# Fitting a nanobody to a lipid-transfer protein

A methionine on a helix, flanked by leucines and with a glutamate one turn away, marks the site studied here. The target is a non-specific lipid-transfer protein from Rosaceae, and the binder is a 113-residue nanobody. All structures and outcomes are computed, not measured, with effects on binding read from models of the complex.

Target sequence: MGPANGITCQEALMTLMPCEPYLVGSGPGSPAVPCCAGVQTLVSEATSPEIRRNLCECLKTAAAGMKIDPGRLTAIPEYCKVSVPVPLDPNVDCSNLCSQLRSS

Starting nanobody: QVQLQESGGGLVQPGGSLRLSCAASGTSISRISVGWYRQAPGKERELVASIIFRTVIFYAESVEGRFTISRDNVKNTLYLQMNSLKPEDTAMYYCRDLRTQSWGQGTQVTVSS

Structure prediction before any mutation:
């Protein structure tokens, strides 16, 4: 069982695995249905600032091992119809997320 | 499609070491998210080590520090180096492409004094 208060990094990355071909530019020109389903799941689980910070660090680490197309990354909220609670920038400072996300 | 074949299991004493191999065909091992699962008798399969998004490595808490996942892209093979083995590591071990639902036959590891 994972922690009672959130999703683990491993669980988050497994949930987002269908997004990889889209993000690196080798797959279709829009996110697949399972990719968007995964994004929606993570947004619904990102219920506290601590969870959002942990996910931010996890996703930042994963992005460092890939060459992500920045235009595809920033298009995900519109394509998947989600409000993403963190900046979609691989260089984001995860320690500042609470100040950046007050409006959500 | 992708085919994965496990080998390297056997009988080993507590505290011993064993290296499992998983030969891949149909794709490059470097292009897939892969992992090692194990299933002890009467228990559910559990993921013990994985490489996700090509480079991010995870271990189950029960094996961290003792097991090492790695791959050899030239031989197209995934490995699990298991050190400091304990009787509770006794299980059938499977390698798997984490994006598919298919399972191989597995390789048995038995840790017994």
């Amino acid at each position: 069982m994972g922690p009672a208060n959130g999703i683990t990094c491993q669980e988050a990355l497994m949930t987002l695995m269908p997004c990889e071909p889209y993000l690196v530019g080798s797959g279709p020109g829009s996110p697949a249905v399972p990719c968007c389903a995964g994004v929606q799941t993570l947004v619904s689980e990102a219920t506290s600032p601590e969870i959002r910070r942990n996910l931010c660090e996890c996703l930042k680490t994963a992005a460092a091992g890939m060459k992500i197309d920045p235009g595809r990354l920033t298009a995900i909220p519109e394509y998947c119809k989600v409000s993403v609670p963190v900046p979609l920038d691989p260089n984001v400072d995860c320690s500042n997320l609470c100040s950046q996300l007050r409006s959500s | 499609q992708v085919q994965l074949q496990e080998s390297g299991g056997g009988l080993v004493q507590p505290g011993g070491s064993l290296r499992l191999s998983c030969a891949a065909s149909g794709t490059s091992i470097s292009r897939i998210s892969v992992g090692w699962y194990r299933q002890a008798p009467g228990k559910e399969r559990e993921l013990v080590a994985s490489i996700i998004f090509r480079t991010v490595i995870f271990y189950a808490e029960s094996v961290e520090g003792r097991f090492t996942i790695s791959r050899d892209n030239v031989k197209n093979t995934l490995y699990l180096q298991m050190n400091s083995l304990k009787p509770e590591d006794t299980a059938m071990y499977y390698c798997r492409d984490l994006r598919t639902q298919s399972w191989g036959q597995g390789t048995q590891v038995t840790v017994s004094s």

Residues are numbered sequentially along each chain, without an antibody numbering scheme.

In the starting model, the target's Met17 is surrounded by the nanobody's Ser33 (CDR1), Ile52 and Phe53 (CDR2), and Leu98 and Arg99 (CDR3). The nanobody's Ile52, Phe53, Val56 and Phe58 cover the target's Leu13, while its Arg54 and Arg99 form salt bridges with the target's Glu20.

Each round mutates the baseline, meaning the best design so far, and is compared with it. Mutations always refer to the nanobody.

## Round 1: S33T and F53L

Together, S33T and F53L are predicted to weaken binding. In the baseline, Ser33 touches the target's Met17, and Phe53 spreads across its Leu13, Leu16, Met17, Glu20, Ala62 and Met66. The variant cannot be placed reliably, so its contacts are unknown. Leucine may cover too little of this broad patch, but threonine's added methyl group could also be responsible.

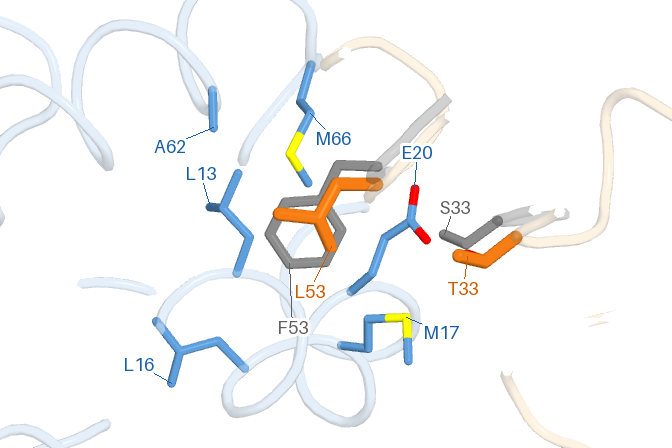
S33T and F53L beside the target's Leu13, Leu16, Met17, Glu20, Ala62 and Met66, with old side chains in gray, new ones in orange and target residues in blue. Each close-up shows one of several predicted models, with close polar atoms joined by dashes; the text counts only contacts that most of the models share.

## Round 2: T55A

Predicted binding by the T55A variant trails that of the baseline. Thr55, in CDR2, rests against the target's Gly65, where the lack of a side chain allows a close approach. Alanine gives up a hydroxyl and a methyl group, which may cost that fit, though there is no dependable model of the complex to confirm it.

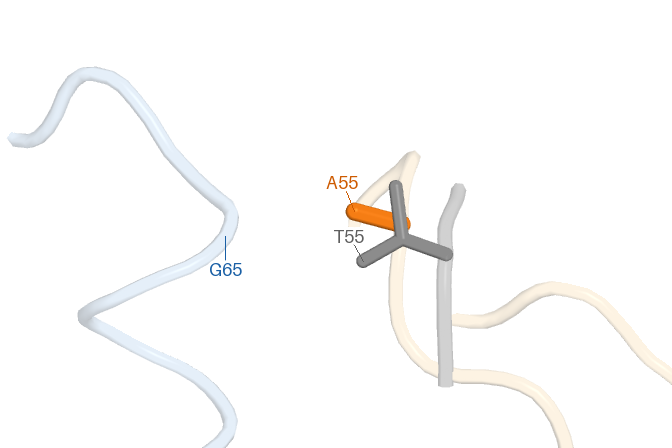
T55A next to the target's Gly65.

## Round 3: R99Y

Swapped into the baseline, R99Y is expected to impair binding. Arg99 lies against the target's Met17 and pairs with its Glu20. Tyrosine replaces a flexible, charged chain with a rigid, neutral ring. The variant's position is uncertain, so the effects of charge and shape cannot be separated.

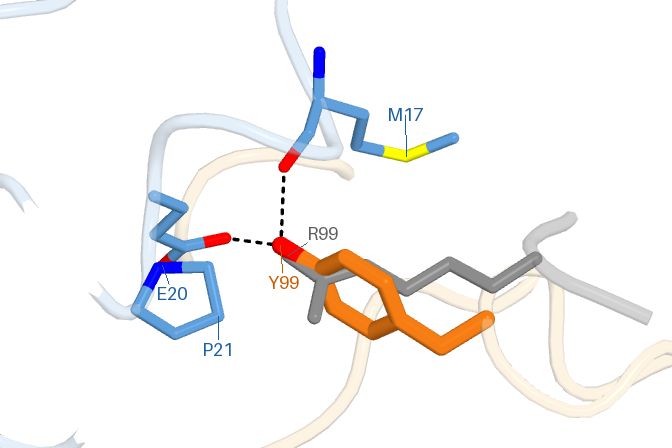
R99Y near the target's Met17, Glu20 and Pro21.

## Round 4: S33V and R54K

Against the target, S33V with R54K makes for a worse binder in the prediction. Valine puts a branched, nonpolar group where Ser33 meets the target's Met17. Lysine keeps the charge that Arg54 offers the target's Glu20, but lacks arginine's flat, multi-pronged hydrogen-bonding tip. No trustworthy arrangement emerges, and either mutation could be the cause.

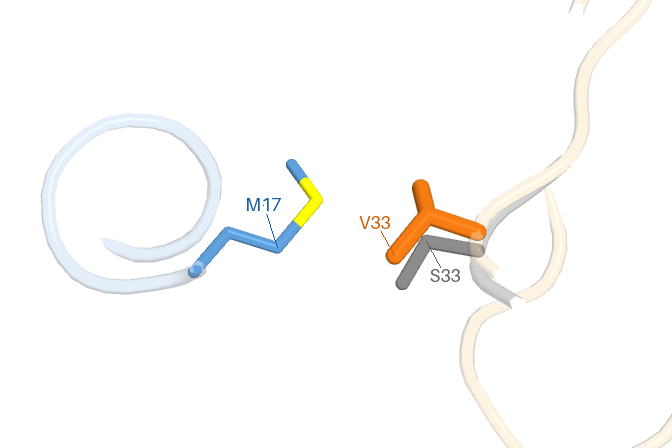
S33V beside the target's Met17, with the variant laid onto the earlier design's pose.

## Round 5: F58I

The nanobody with F58I is a weaker predicted hit than the baseline. Phe58, at the end of CDR2, covers the target's Cys9, Gln10 and Leu13. Isoleucine is also hydrophobic, yet the modelling finds no convincing way to dock the variant. This suggests that hydrophobicity alone is not enough here.

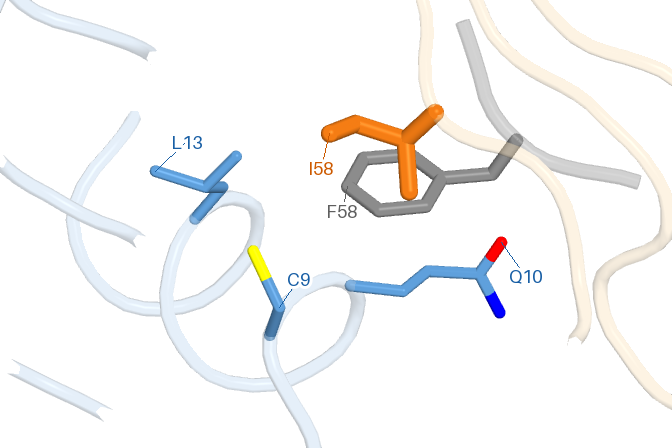
F58I with the target's Cys9, Gln10 and Leu13.

## Round 6: F58T

The computed effect of F58T is to weaken binding. Threonine is much smaller than phenylalanine and brings a hydroxyl to a largely nonpolar contact. The complex is again poorly defined, but so short a side chain would probably struggle to span the target's Cys9, Gln10 and Leu13.

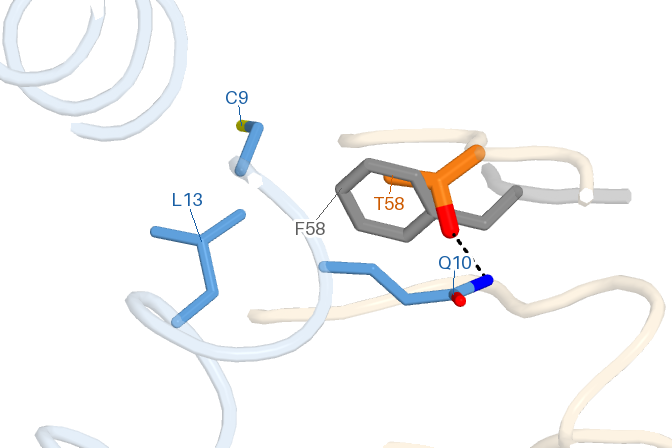
F58T facing the target's Cys9, Gln10 and Leu13.

## Round 7: F58H

Modelled binding by the F58H variant falls short of the baseline. Histidine keeps a flat ring, though a smaller and more polar one, and this variant also lacks a reliable placement. Taken together, the three replacements suggest that the target's Cys9, Gln10 and Leu13 suit a side chain that is both broad and nonpolar.

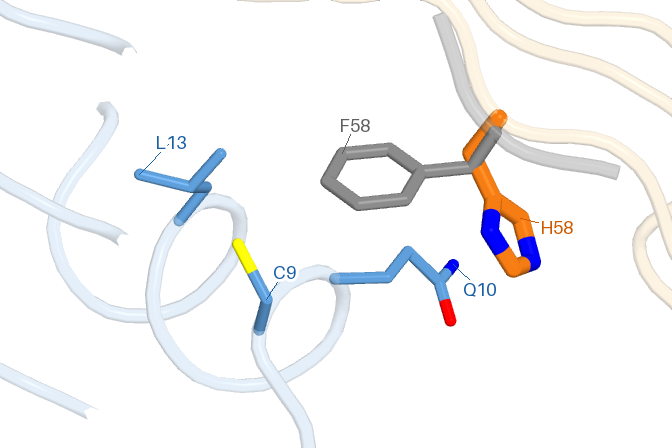
F58H alongside the target's Cys9, Gln10 and Leu13.

## Round 8: S33K and T55L

Introduced into the baseline, S33K and T55L impair predicted binding. Lysine brings a long, charged chain to Ser33's place by the target's Met17, and leucine adds bulk where Thr55 meets the target's Gly65. Either might be hard to accommodate, but the model is too uncertain to tell.

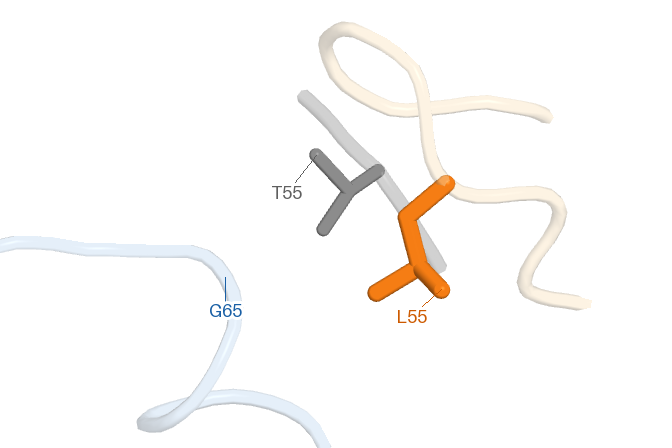
T55L by the target's Gly65, with the variant laid onto the earlier design's pose.

## Round 9: S50A and R54K

S50A with R54K is expected to make a poorer binder. Ser50, in CDR2, only grazes the target's Gln10, and alanine removes its hydroxyl. Lysine again replaces the arginine that pairs with the target's Glu20, and again no credible complex results. R54K has now appeared in two unfavorable pairs, but never alone, so its own effect remains open.

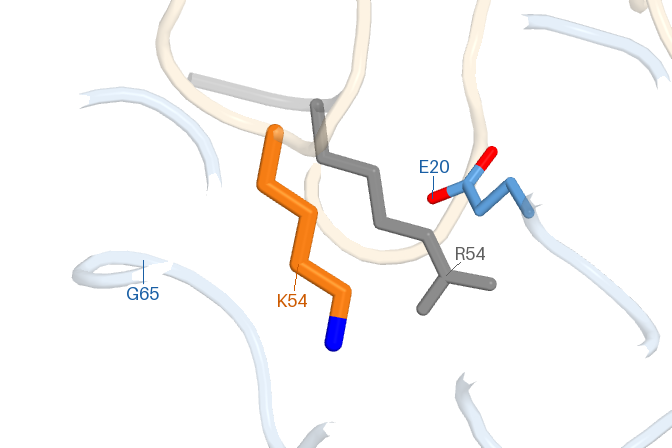
R54K near the target's Glu20 and Gly65.

## Round 10: V56M

The nanobody with V56M is a far stronger predicted hit than the baseline. Val56, in CDR2, touches the target's Leu13 and Ala62. Methionine keeps both contacts and also reaches the target's Thr61. Its long, unbranched chain probably bends into space between the helices that valine leaves empty. V56M is carried forward as the new baseline.

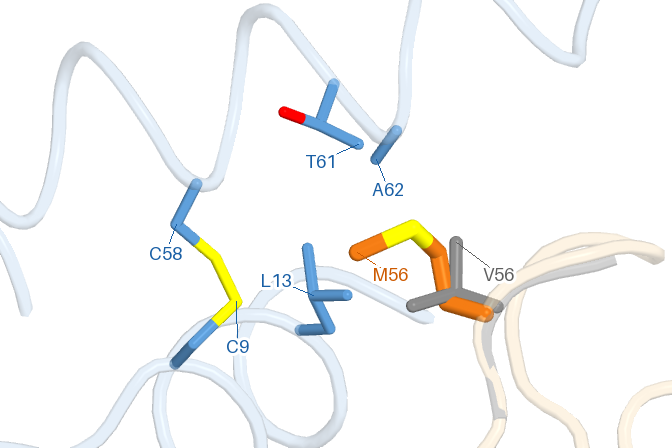
V56M among the target's Cys9, Leu13, Cys58, Thr61 and Ala62.

## Round 11: I52F and M56L

What I52F and M56L do to predicted binding is weaken it sharply. In this baseline, Ile52 sits against the target's Leu13 and Met14, and Met56 against its Leu13, Thr61 and Ala62. A ring at position 52 may crowd the helix, while leucine at 56 has less reach. With no reliable structure for the variant, both explanations are tentative.

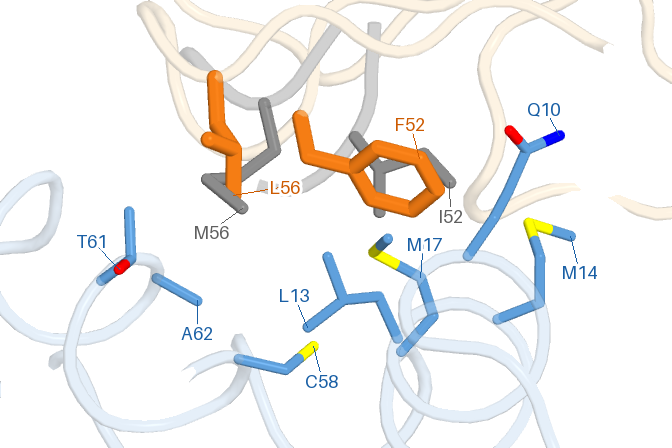
I52F and M56L with the target's Gln10, Leu13, Met14, Met17, Cys58, Thr61 and Ala62.

## Round 12: S33H and R99L

Predicted binding by the variant with S33H and R99L surpasses that of the baseline. Ser33 touches only the target's Met17, whereas His33 also reaches Glu20. Arg99, which in the V56M model contacts Met17 without its original salt bridge, becomes a leucine that meets both Met17 and Pro18 of the target.

The gain comes despite losses elsewhere: the nanobody's Ser50 gives up a hydrogen bond to Gln10, its Ile52 leaves Met14, and its Phe53 leaves Leu16. A polar ring beside glutamate and a nonpolar chain beside proline are both plausible matches, but neither mutation can take the credit alone. Both join V56M in the baseline.

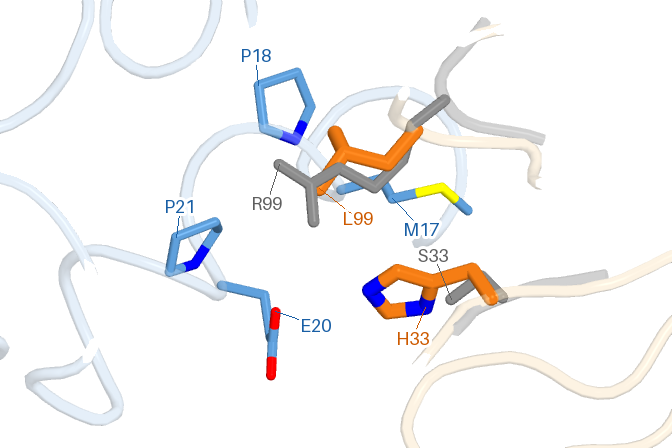
S33H and R99L around the target's Met17, Pro18, Glu20 and Pro21.

## Round 13: H33Q

Placed in the new baseline, H33Q is computed to impair binding. Gln33 keeps the contact with the target's Met17 but loses Glu20. The nanobody's Ile52 and Phe53 regain the target's Met14 and Leu16, respectively, without making up the difference. Histidine's ring seems better able than a flexible amide to lie against Met17 and Glu20 at once.

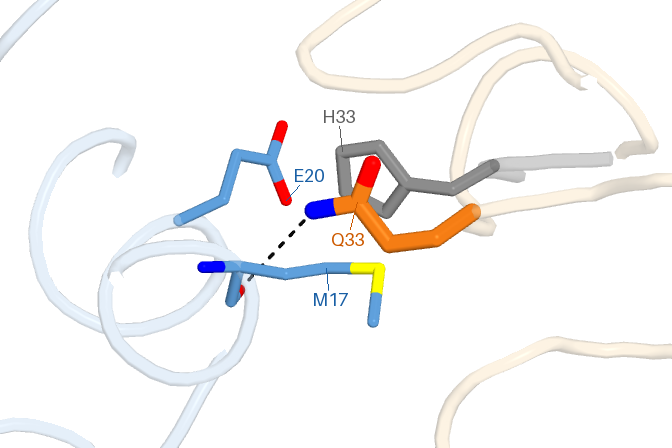
H33Q beside the target's Met17 and Glu20.

## Round 14: I52L

Against the target, I52L makes for an essentially unchanged binder in the prediction. Ile52 now touches the target's Leu13 and Met17, while Leu52 keeps only Leu13. Meanwhile, the nanobody's His33 gains a hydrogen bond to Glu20 and its Phe53 picks up Leu16, which may offset the loss. With no clear advantage for leucine, the baseline keeps isoleucine.

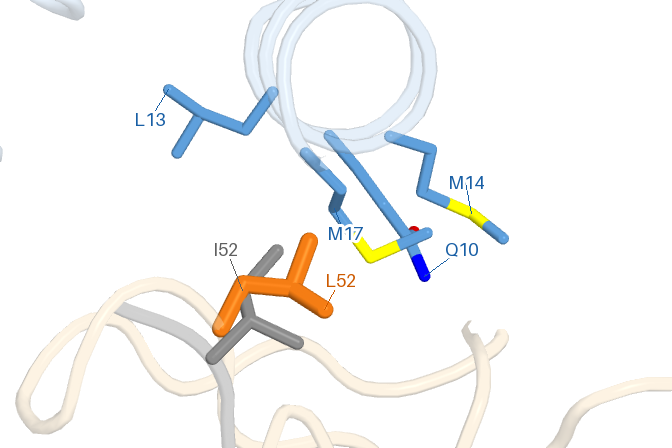
I52L near the target's Gln10, Leu13, Met14 and Met17.

## Round 15: M56L

The nanobody with M56L is a weaker predicted hit than the baseline. Leu56 retains the target's Ala62 but loses Leu13 and Thr61, and the nanobody's nearby Phe58 slips off the target's Cys9. Leucine and methionine are similar in volume, so shape is the likely difference. Like valine, leucine is branched and does not reach Thr61.

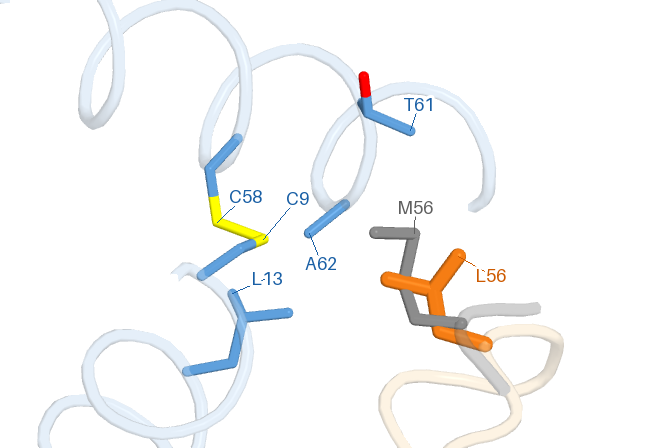
M56L among the target's Cys9, Leu13, Cys58, Thr61 and Ala62.

## Round 16: I52M and T55S

Together, I52M and T55S are predicted to weaken binding greatly. Methionine replaces the compact Ile52 over the target's Leu13 and Met17 with a longer, more mobile chain. Serine removes a methyl group from Thr55, which by now only brushes the target's Gly65. The variant has no dependable binding position, and the baseline's contacts do not explain so large a drop.

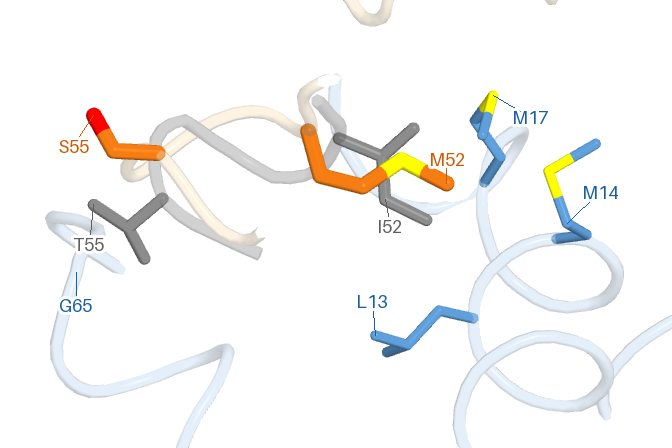
I52M and T55S by the target's Leu13, Met14, Met17 and Gly65, with the variant laid onto the earlier design's pose.

## Round 17: F53M

Computed binding by the F53M variant lags behind the baseline. Phe53 contacts the target's Leu13, Met17, Glu20, Ala62 and Met66. Met53 keeps Leu13, Glu20 and Met66 and adds Leu16, but loses Met17 and Ala62.

Elsewhere, the nanobody's framework Leu47 and its Ile52 gain the target's Met14, and its Arg54 recovers the salt bridge to Glu20. These additions do not rescue the variant, which suggests that a broad ring between the helices matters more than contacts at the edges.

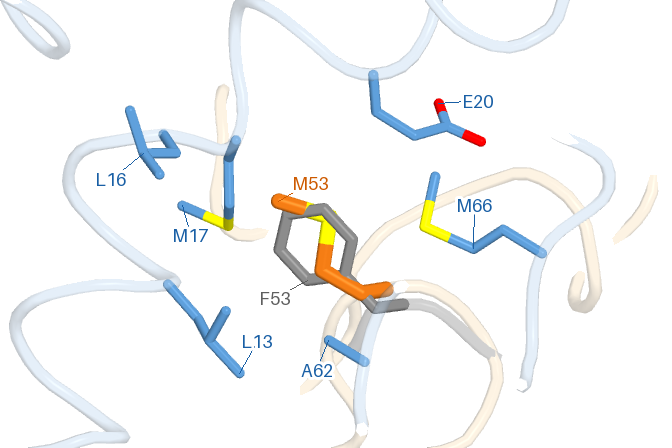
F53M with the target's Leu13, Leu16, Met17, Glu20, Ala62 and Met66.

## Round 18: F53I and L99I

Swapped into the baseline, F53I and L99I severely impair predicted binding. Ile53 holds the target's Leu13, Met17 and Met66 but loses Glu20 and Ala62. Ile99 keeps Met17 but loses Pro18. In return, the nanobody's Ser50 hydrogen-bonds to Gln10, its Ile52 touches Met14, and its Arg54 touches Glu20.

Isoleucine branches close to the backbone and appears to cover less of the target at both positions. How the loss divides between them is unknown.

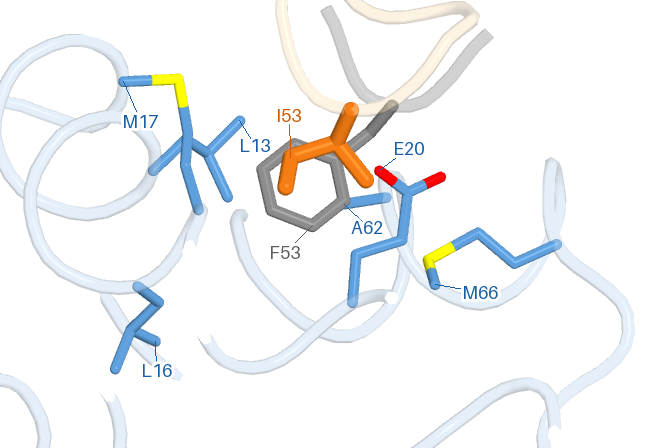
F53I facing the target's Leu13, Leu16, Met17, Glu20, Ala62 and Met66.

## Round 19: H33V and F58H

H33V with F58H makes for a much worse binder in the prediction. Valine removes the ring that meets the target's Met17 and Glu20, and histidine replaces the nonpolar ring over its Cys9, Gln10 and Leu13. The complex cannot be modelled with confidence. The result agrees with rounds 7 and 13, where replacing either ring alone is unfavorable.

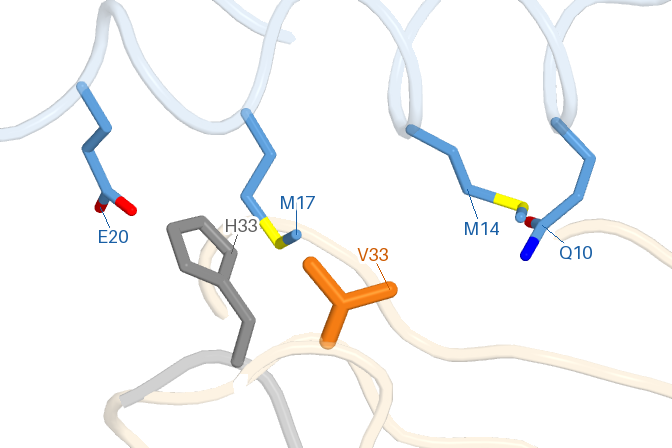
H33V near the target's Gln10, Met14, Met17 and Glu20.

## The resulting design

The best design is the baseline from round 12, carrying S33H, V56M and R99L. It is predicted to bind far better than the starting nanobody, although its modelled interface is only moderately confident.

Final nanobody: QVQLQESGGGLVQPGGSLRLSCAASGTSISRIHVGWYRQAPGKERELVASIIFRTMIFYAESVEGRFTISRDNVKNTLYLQMNSLKPEDTAMYYCRDLLTQSWGQGTQVTVSS

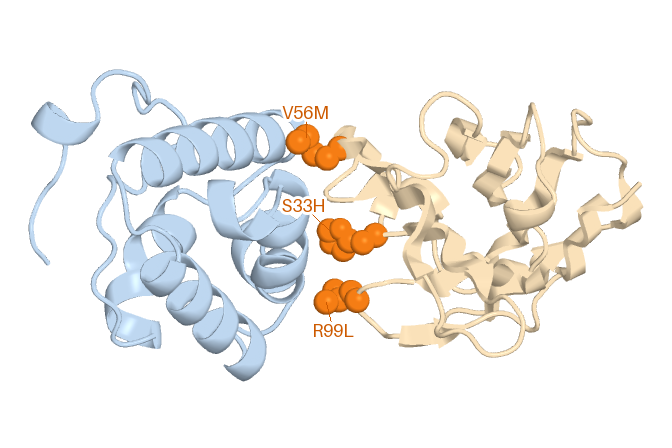
The whole final complex, with the target in pale blue, the nanobody in pale orange and the side chains that differ from the start as orange spheres.

## What this target wants from a binder

The predictions favor close, mostly nonpolar coverage of the target's Leu13 and Met17, extended to the neighboring helix. CDR2 supplies much of it. Phenylalanine is preferred at nanobody position 53, bridging those residues to the target's Ala62 and Met66, and at position 58, over its Cys9, Gln10 and Leu13. Position 56 favors the long, flexible methionine, which reaches the target's Thr61 and gives the clearest single gain. Isoleucine and leucine serve about equally at position 52.

Around the target's Met17, the models favor histidine at nanobody position 33, reaching Glu20, together with leucine at 99, reaching Pro18. The nanobody's Leu98, never varied, covers the target's Met14 and Met17. Salt bridges to Glu20 are not a feature of the final interface.

The predictions argue against smaller or more polar replacements for either phenylalanine, valine or leucine at 56, glutamine at 33, alanine at 55 and tyrosine at 99. Phenylalanine or methionine at 52 and lysine at 54 deserve caution, though they appear only in pairs. Extra contacts at the rim do not seem to repay a poorer fit at the center.